Tuning an antibody Fv against bacterial S-adenosylhomocysteine hydrolase

Target sequence, possibly a single domain of the enzyme: MILRDKLRKALGRKRANVFLRADFEKLGSNAQLSRALRNLVDEGAVVKIGVGVYAKAKRSALSGKPIPVEPVEFLAPEALKKLGVKVYPSRRTAEYNAGQTTQIPAGAVINTGNRRISRKLGFGPKTIEYENNYNRPTGVDRRPAR

Starting antibody: VH: QVQLTESGPGLVAPSQSLSITCTVSGFSDDGYIDHWVRQPPGKGLEWLVVIAGTFLNYYNSALKSRLSISKDNSKSQVFLKMNSLQTDDTAMYYCARGYNFEYWGQGTTLTVSS VL: DIELTQSPATLSVTPGDSVSLSCRASQSVDSSLHWYQQKSHESPRLLIKYESILESGIPSRFSGSGSGTDFTLSINSVETEDFGMYFCQQSSDGSFTFGGGTKLEIK

Co-folded model of the target and the binder:
């Protein structure tokens, strides 16, 4: 069984709709894996949503082109978890859940806590936005002592 | 084997709040998407709210001011709260799991009556 | 807000007939249109996702088709266990709207 077919079979057994290239590094050589993923993308079985990050795909009824089976904002929490990034409710979502506001959070904003994340996740016009704790509203810039 | 089980108060007076719990078993991952859906007697399905993970929430626009959703992954529970109940909130309330509602609970009946 | 209109409201058929149920969206939902069955006193069950993808465990007599705003659920040779309610549902941009349903009943 060639690697592309092993990948397709492995993806079909998994309930998750997002996966990393790294999840399958043990199945073959780096060159073989790159070729297999390219073939799955060319077939429309998966789409790329970030560097080393892939989603299961479906065909758009309007364009006929492959698109993710779920919107990227619903795939991103699992993708970030697989990448070892701990994620939290956005500040607006946390305020709403705590009863501190009646305004419903808008958009897909992911809090990465004390980590600064620049990894791009998206498809087409949709890109995931991040917030973190480094950009606090106020405060004096205090450099560590030398 | 996957199971979802709703539990709630059964009967509530108008103007009070609803709290319903969905307990989920048979899943090994904690990144799931969960919905609440209701069905008034003899009527169709009305989606209420979704949570993805513990932090991405989307709401039915007509009901959004009265709804909140949260999860406790350590207990495998999903919570619905709905404020300012009226008699037309009487319905079967379902939890469902998966972006495409792949798994459904049995539902729990809420009656709002004085 | 996207509205889904299902027609007919009720469809009376004899087992063995082939039928088509319609769902029309007020604006394009692309391929994000799904179908559910609900039998009396049961929870809904996913039949078809993304217009035409049959969910695992669903009999092949069910099929879906459509584009953008007009969608069809087809049942080839209706069986007695197929009677019940059928709902379409769209999942565009975090909105999850159900249609009003079609009742499939025995003639």

The site centers on a target helix carrying Phe74, Pro77 and Lys81. Around it lie a hydrophobic patch at Val87 to Pro89, a surface formed by Tyr96 and Ile104, a stretch from Lys58 to Leu62, and Arg15. Antibody residues are marked VH or VL and numbered sequentially along each chain; unmarked residues belong to the target.

All structures and effects on binding here come from computation, not experiment. Each variant is built on and compared with the working design, the best so far, which changes only when a variant improves on it.

1. VH Leu56 packs on Pro77 and Ala108, VH Tyr59 on Tyr96 and Ile104, while VH Tyr103 hydrogen-bonds to Arg15 and VL Asp30 to the Ser60 to Leu62 loop. Does binding rise with VH leucine 56 to phenylalanine, VH tyrosine 59 to histidine, VH tyrosine 103 to phenylalanine and VL aspartate 30 to arginine? Prediction: no, it falls sharply. No reliable binding arrangement emerges, so the responsible mutation cannot be identified.

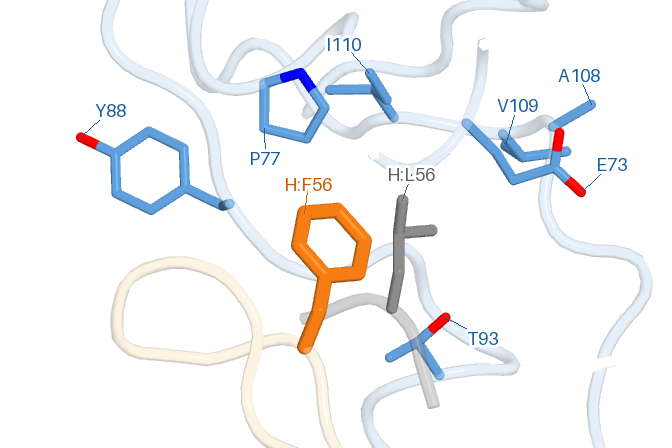
VH leucine 56 to phenylalanine near Pro77 and Ala108, with the old side chain gray, the new one orange and target residues blue. Dashes in these pictures mark polar contacts in a single prediction; the text follows the consensus of the predictions, so the two can differ.

2. VH Tyr103 leans on and hydrogen-bonds to Arg15; VH Phe27 and VL Asp93 lack steady contacts. Is binding lower or higher after VH phenylalanine 27 to glutamine, VH tyrosine 103 to tryptophan and VL aspartate 93 to asparagine? Prediction: neither; essentially the same. The tryptophan keeps the packing without the hydrogen bond, suggesting that an aromatic face against the arginine can suffice.

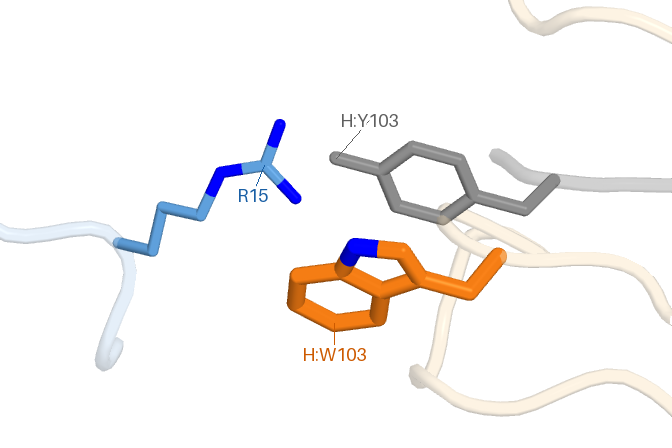
VH tyrosine 103 to tryptophan beside Arg15.

3. VH Tyr58 rests on Phe74, and VH Tyr99 on Glu70, Pro71 and Phe74. With VH tyrosine 58 to phenylalanine and VH tyrosine 99 to phenylalanine, does the antibody hold on as well as before? Prediction: yes, about as well. Both rings keep their partners, so the hydroxyls seem dispensable in this design.

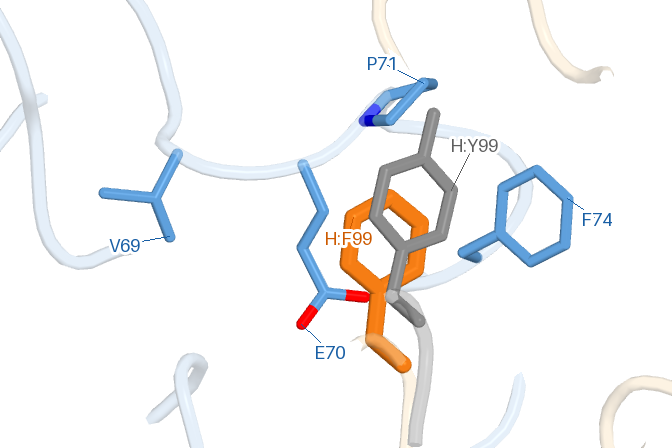
VH tyrosine 99 to phenylalanine beside Glu70, Pro71 and Phe74.

4. VH Leu56 touches Pro77 and Ala108, VH Tyr59 touches Tyr96 and Ile104, VL Asp30 holds the Ser60 loop, and VL Phe96 meets Phe74. Do VH leucine 56 to valine, VH tyrosine 59 to leucine, VL aspartate 30 to asparagine and VL phenylalanine 96 to tyrosine strengthen or weaken binding? Prediction: they weaken it greatly. The antibody shifts. VH Val56 loses contact, VH Leu59 keeps only Tyr96, and VL Asn30 bonds to Lys58 and Ala61, while VL Tyr96 stays on Phe74. Thinner hydrophobic packing probably contributes.

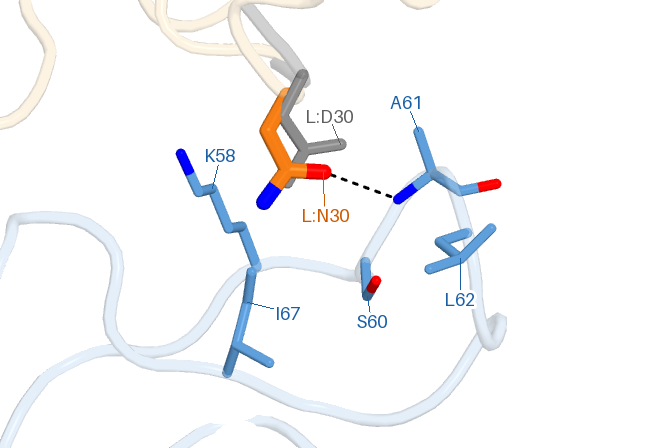
VL aspartate 30 to asparagine near Lys58, Ser60 and Ala61, with the old antibody laid onto the new pose.

5. VH Tyr58 packs on Phe74, and VL Asp30 bonds to Ser60 and the backbone of Ala61 and Leu62. Would you expect VH tyrosine 58 to glutamate with VL aspartate 30 to valine to push affinity up or down? Prediction: far down. The model finds no dependable pose. A charge suits the Phe74 ring poorly and valine has no side-chain hydrogen bonds to offer, so either could be responsible.

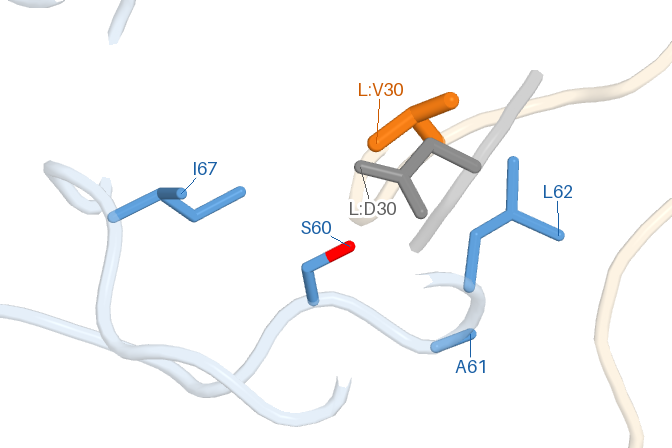
VL aspartate 30 to valine near Ser60, Ala61 and Leu62, with the variant laid onto the earlier pose.

6. VH Asp30 forms a salt bridge with Lys81, VH Ala52 packs on Phe74, and VL Gly94 only grazes that ring. How would VH aspartate 30 to threonine, VH alanine 52 to valine and VL glycine 94 to tyrosine change engagement? Prediction: they strengthen it. VH Thr30 trades the salt bridge for contact with Arg15, and VH Val52 stays on Phe74. VL Tyr94 packs on Pro71, Glu73 and Phe74 and hydrogen-bonds to Glu73 and Lys126. Filling that space plausibly helps, though the mutations are not tested separately. This becomes the working design.

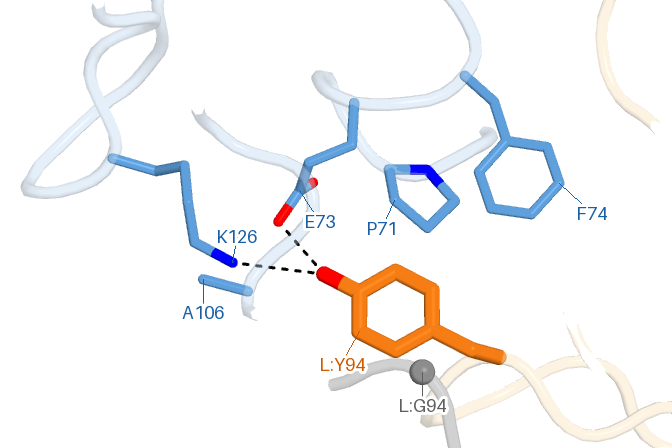
VL glycine 94 to tyrosine among Pro71, Glu73, Phe74 and Lys126.

7. VH Asp29 lies against Lys14 to Ala16, bonding to the Arg15 backbone, while VL Ser31 brushes Lys58, Arg59 and Ala61. Does binding rise with VH aspartate 29 to tyrosine and VL serine 31 to aspartate? Prediction: it does. VH Tyr29 finds no steady partner, but VL Asp31 forms a salt bridge with Lys58 and takes over the Ala61 backbone bond from VL Asp30. Matching the lysine's charge is a likely benefit. Both mutations are carried forward.

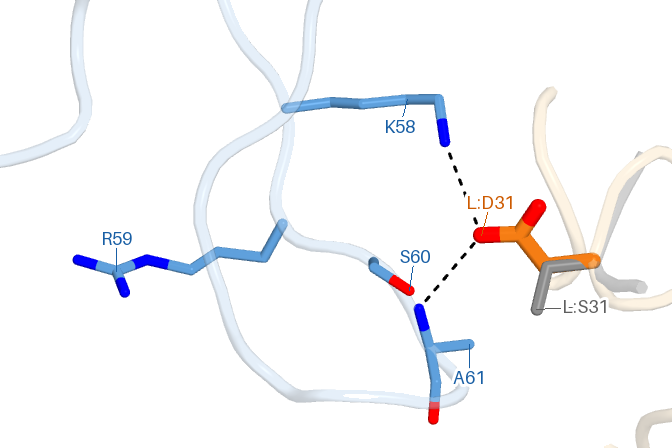
VL serine 31 to aspartate near Lys58 and Ala61, with the old antibody laid onto the new pose.

8. VH Phe55 covers Val87 to Pro89, VH Asn57 touches Asn97, VL Asp93 skims Ile104, and VH Tyr29 is unengaged. Is binding lower or higher after VH tyrosine 29 to phenylalanine, VH phenylalanine 55 to tryptophan, VH asparagine 57 to lysine and VL aspartate 93 to asparagine? Prediction: higher. VH Trp55 additionally reaches Pro77, Thr93 and Ile110, and VH Phe29 settles on Ala16 and Glu78; the other two keep similar contacts. Broader packing may explain the gain. All four mutations join the working design.

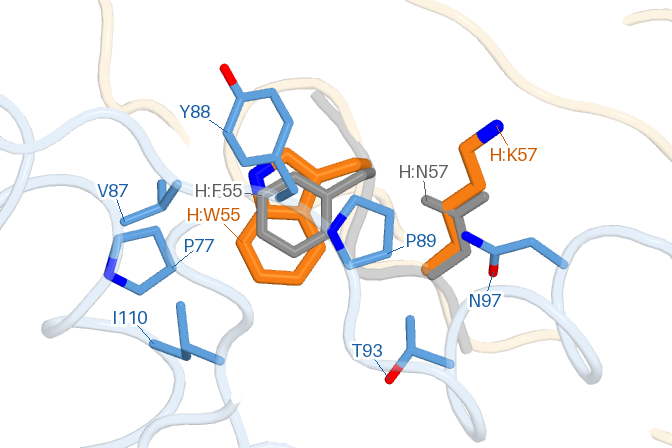
VH phenylalanine 55 to tryptophan and VH asparagine 57 to lysine near Pro77, Tyr88, Asn97 and Ile110.

9. VH Tyr103 bonds to Arg15, VL Asp30 touches Leu62, and VL Asp31 holds Lys58 and Ala61. With VH tyrosine 103 to aspartate, VL aspartate 30 to glutamate and VL aspartate 31 to valine, does the antibody hold on as well? Prediction: no, far less well. VL Glu30 still touches Leu62, but VL Val31 only packs, losing the salt bridge and backbone bond. A new salt bridge from VH Asp103 to Arg15 apparently cannot compensate.

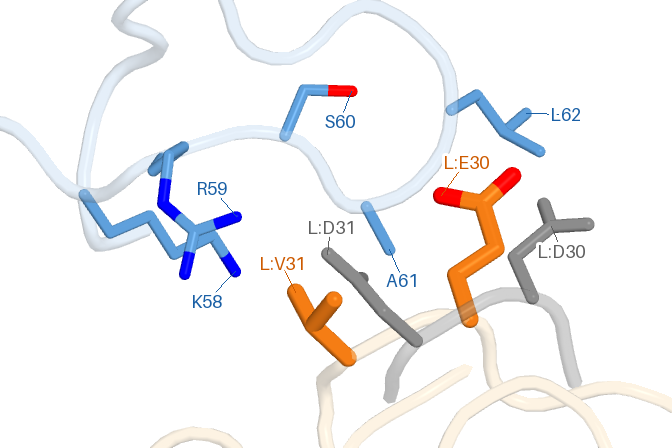
VL aspartate 31 to valine and VL aspartate 30 to glutamate along Lys58 to Leu62.

10. VH Tyr99 covers Glu70, Pro71 and Phe74, VH Tyr103 bonds to Arg15, and VL Tyr94 contacts Glu73, Phe74 and Ile104. Do VH tyrosine 99 to aspartate, VH tyrosine 103 to leucine and VL tyrosine 94 to alanine strengthen or weaken binding? Prediction: they weaken it severely. No convincing complex forms. Stripping rings from around Phe74 and placing an acid near Glu70 are both plausible causes.

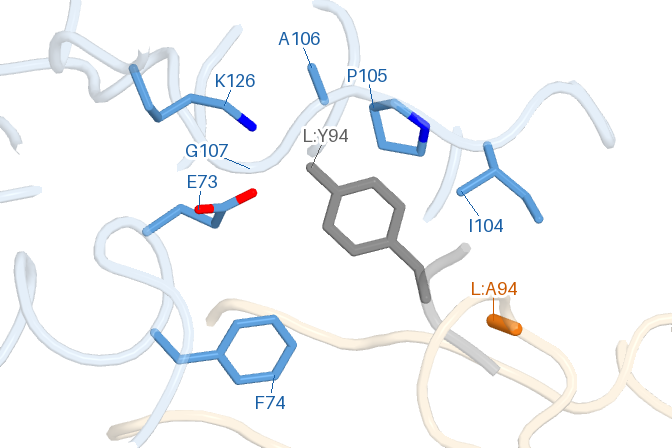
VL tyrosine 94 to alanine near Glu73, Phe74 and Ile104, with the variant laid onto the earlier pose.

11. VH Trp55 spans the patch around Tyr88, and VH Tyr99 covers Glu70, Pro71 and Phe74. Would you expect VH tryptophan 55 to tyrosine with VH tyrosine 99 to leucine to push affinity up or down? Prediction: neither direction, it seems. VH Tyr55 keeps Val87 to Pro89, and VH Leu99 keeps Glu70 and Phe74, which may be enough. Other contacts vanish, including the Lys58 salt bridge, and why this costs so little is unclear.

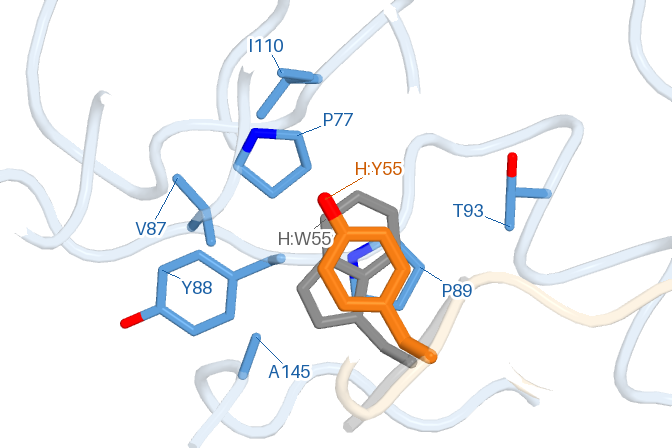
VH tryptophan 55 to tyrosine near Val87, Tyr88 and Pro89.

12. VH Tyr58 now packs on Phe74, Ile104 and Pro105 and bonds to the Pro105 and Gly107 backbone; VL Tyr94 bonds to Glu73 and shares Phe74 and Ile104. How would VH tyrosine 58 to alanine with VL tyrosine 94 to leucine change engagement? Prediction: it weakens drastically. The antibody has no trustworthy pose, probably because both rings that link Phe74 with Ile104 are gone.

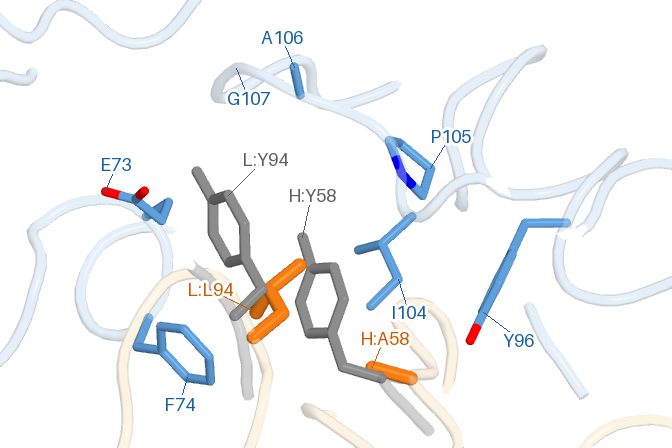
VL tyrosine 94 to leucine and VH tyrosine 58 to alanine around Glu73, Phe74 and Ile104.

13. VH Tyr58 bonds to the Pro105 and Gly107 backbone, and VL Asp31 pairs with Lys58. Does binding rise with VH tyrosine 58 to phenylalanine and VL aspartate 31 to asparagine? Prediction: no, it falls. VH Phe58 keeps Phe74 and Ile104 but loses the backbone bonds, while VL Asn31 hydrogen-bonds to Lys58 without a charge. The same VH mutation is tolerated in variant 3, before those backbone bonds appear, so the hydroxyl may matter now, though the lost charge could also be responsible.

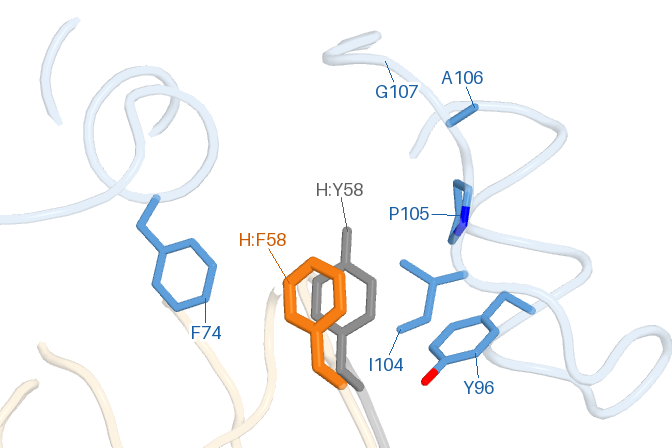
VH tyrosine 58 to phenylalanine near Phe74, Ile104, Pro105 and Gly107.

14. VH Tyr58 sits between Phe74 and the Ile104 loop, and VL Ile53 packs on Lys58. Is binding lower or higher after VH tyrosine 58 to leucine and VL isoleucine 53 to valine? Prediction: much lower. VH Leu58 makes only glancing contacts, and VL Val53 no longer holds Lys58. Hydrophobicity without enough reach appears insufficient.

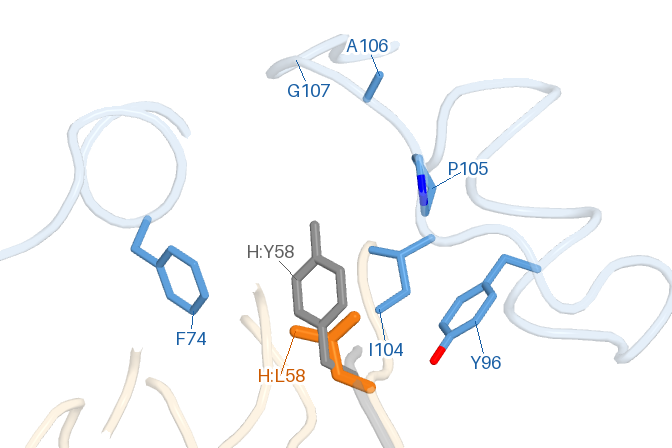
VH tyrosine 58 to leucine near Phe74, Tyr96 and Ile104.

15. VH Tyr103 bonds to Arg15, VL Ile53 touches Lys58, and VL Tyr94 contacts Glu73, Phe74 and Ile104. With VH tyrosine 103 to phenylalanine, VL isoleucine 53 to aspartate and VL tyrosine 94 to leucine, does the antibody hold on as well? Prediction: no, less well. VH Phe103 hardly meets Arg15, VL Asp53 forms no salt bridge, and VL Leu94 retains only Phe74. The loss is milder than in variant 12, hinting that removing VH Tyr58 adds to the damage there.

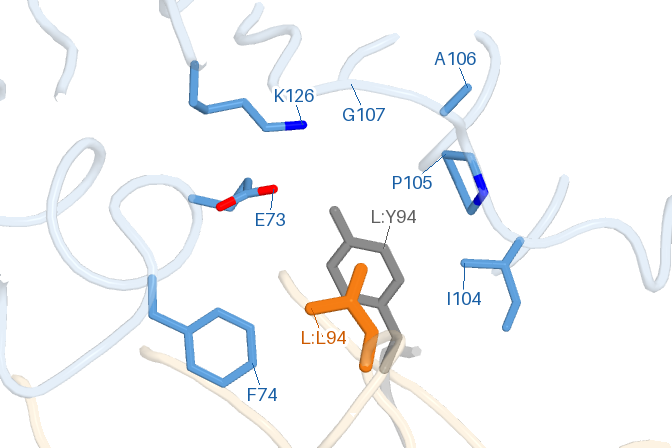
VL tyrosine 94 to leucine near Glu73, Phe74 and Ile104.

16. VH Leu56 skims Glu73 and Thr93, VH Tyr59 holds Tyr96, and VH Tyr58 and VL Tyr94 both contact Phe74 and Ile104. Do VH leucine 56 to methionine, VH tyrosine 58 to tryptophan, VH tyrosine 59 to phenylalanine and VL tyrosine 94 to glycine strengthen or weaken binding? Prediction: they weaken it greatly. VH Met56 reaches Pro77 and VH Phe59 keeps Tyr96, but VH Trp58 loses Ile104 and the backbone bonds, and VL Gly94 has no steady contact. Those losses probably dominate.

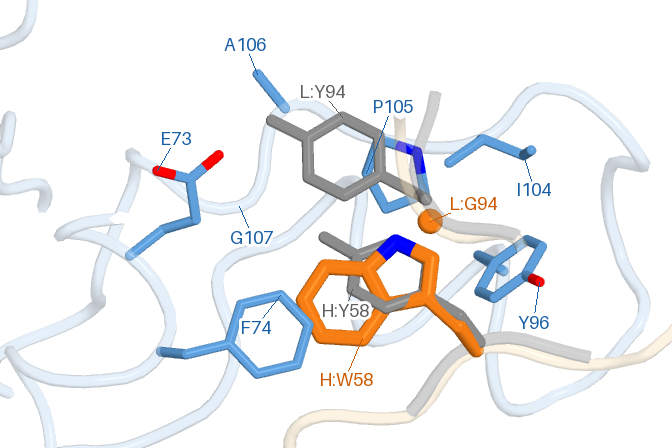
VH tyrosine 58 to tryptophan and VL tyrosine 94 to glycine around Phe74, Ile104 and Gly107.

17. VH Phe29 rests on Ala16 and Glu78, VL Tyr50 packs on Lys58 and Val69 and bonds to the Val69 backbone, and VL Glu51 grazes Ala61. Would you expect VH phenylalanine 29 to methionine, VL tyrosine 50 to leucine and VL glutamate 51 to serine to push affinity up or down? Prediction: down. VH Met29 disengages, VL Leu50 keeps only Lys58, and VL Ser51 changes little. The lost ring contacts likely contribute, perhaps along with the broken VL Asp31 salt bridge.

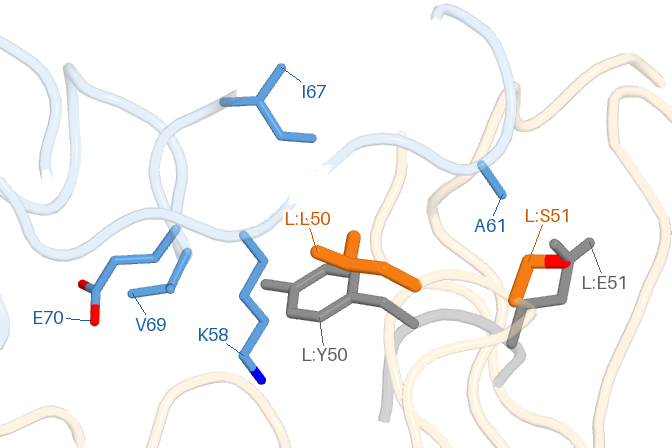
VL tyrosine 50 to leucine and VL glutamate 51 to serine near Lys58, Ala61 and Val69.

The best design is variant 8, which includes the mutations of variants 6 and 7. It has a confidently modelled interface and is predicted to bind far better than the starting antibody.

Final sequence: VH: QVQLTESGPGLVAPSQSLSITCTVSGFSFTGYIDHWVRQPPGKGLEWLVVIVGTWLKYYNSALKSRLSISKDNSKSQVFLKMNSLQTDDTAMYYCARGYNFEYWGQGTTLTVSS VL: DIELTQSPATLSVTPGDSVSLSCRASQSVDDSLHWYQQKSHESPRLLIKYESILESGIPSRFSGSGSGTDFTLSINSVETEDFGMYFCQQSSNYSFTFGGGTKLEIK

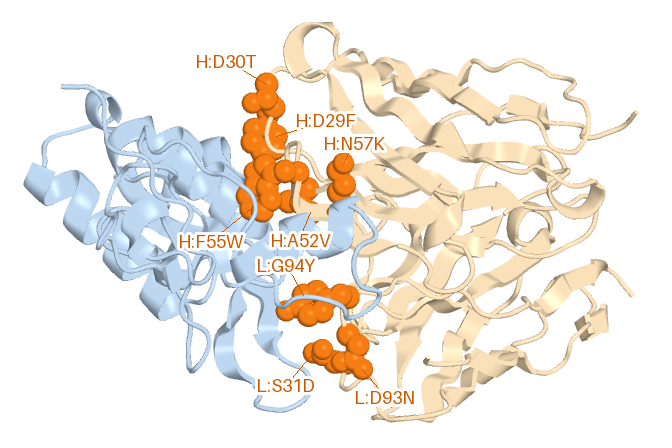
The final complex, with the target pale blue, the antibody pale orange and side chains that differ from the start as orange spheres.

The predictions favor surrounding Phe74 with rings and hydrophobic side chains. Tyrosines at VH 58 and VL 94 look most important, both touching Phe74 and Ile104 while bonding to the loop backbone and Glu73, respectively. The Val87 to Pro89 patch suits an aromatic at VH 55, either tryptophan or tyrosine, and VH 99 tolerates phenylalanine or leucine. At the edges, the models favor aspartate at VL 31 facing Lys58, tyrosine at VL 50 against Val69, phenylalanine at VH 29, and tyrosine or tryptophan at VH 103 beside Arg15.

They disfavor small or aliphatic replacements for the two central tyrosines, acids at VH 58 or VH 99, and neutral replacements for VL Asp31. Every variant that alters VL Asp30 also fares badly. Because mutations always come in groups, each of these preferences remains an inference.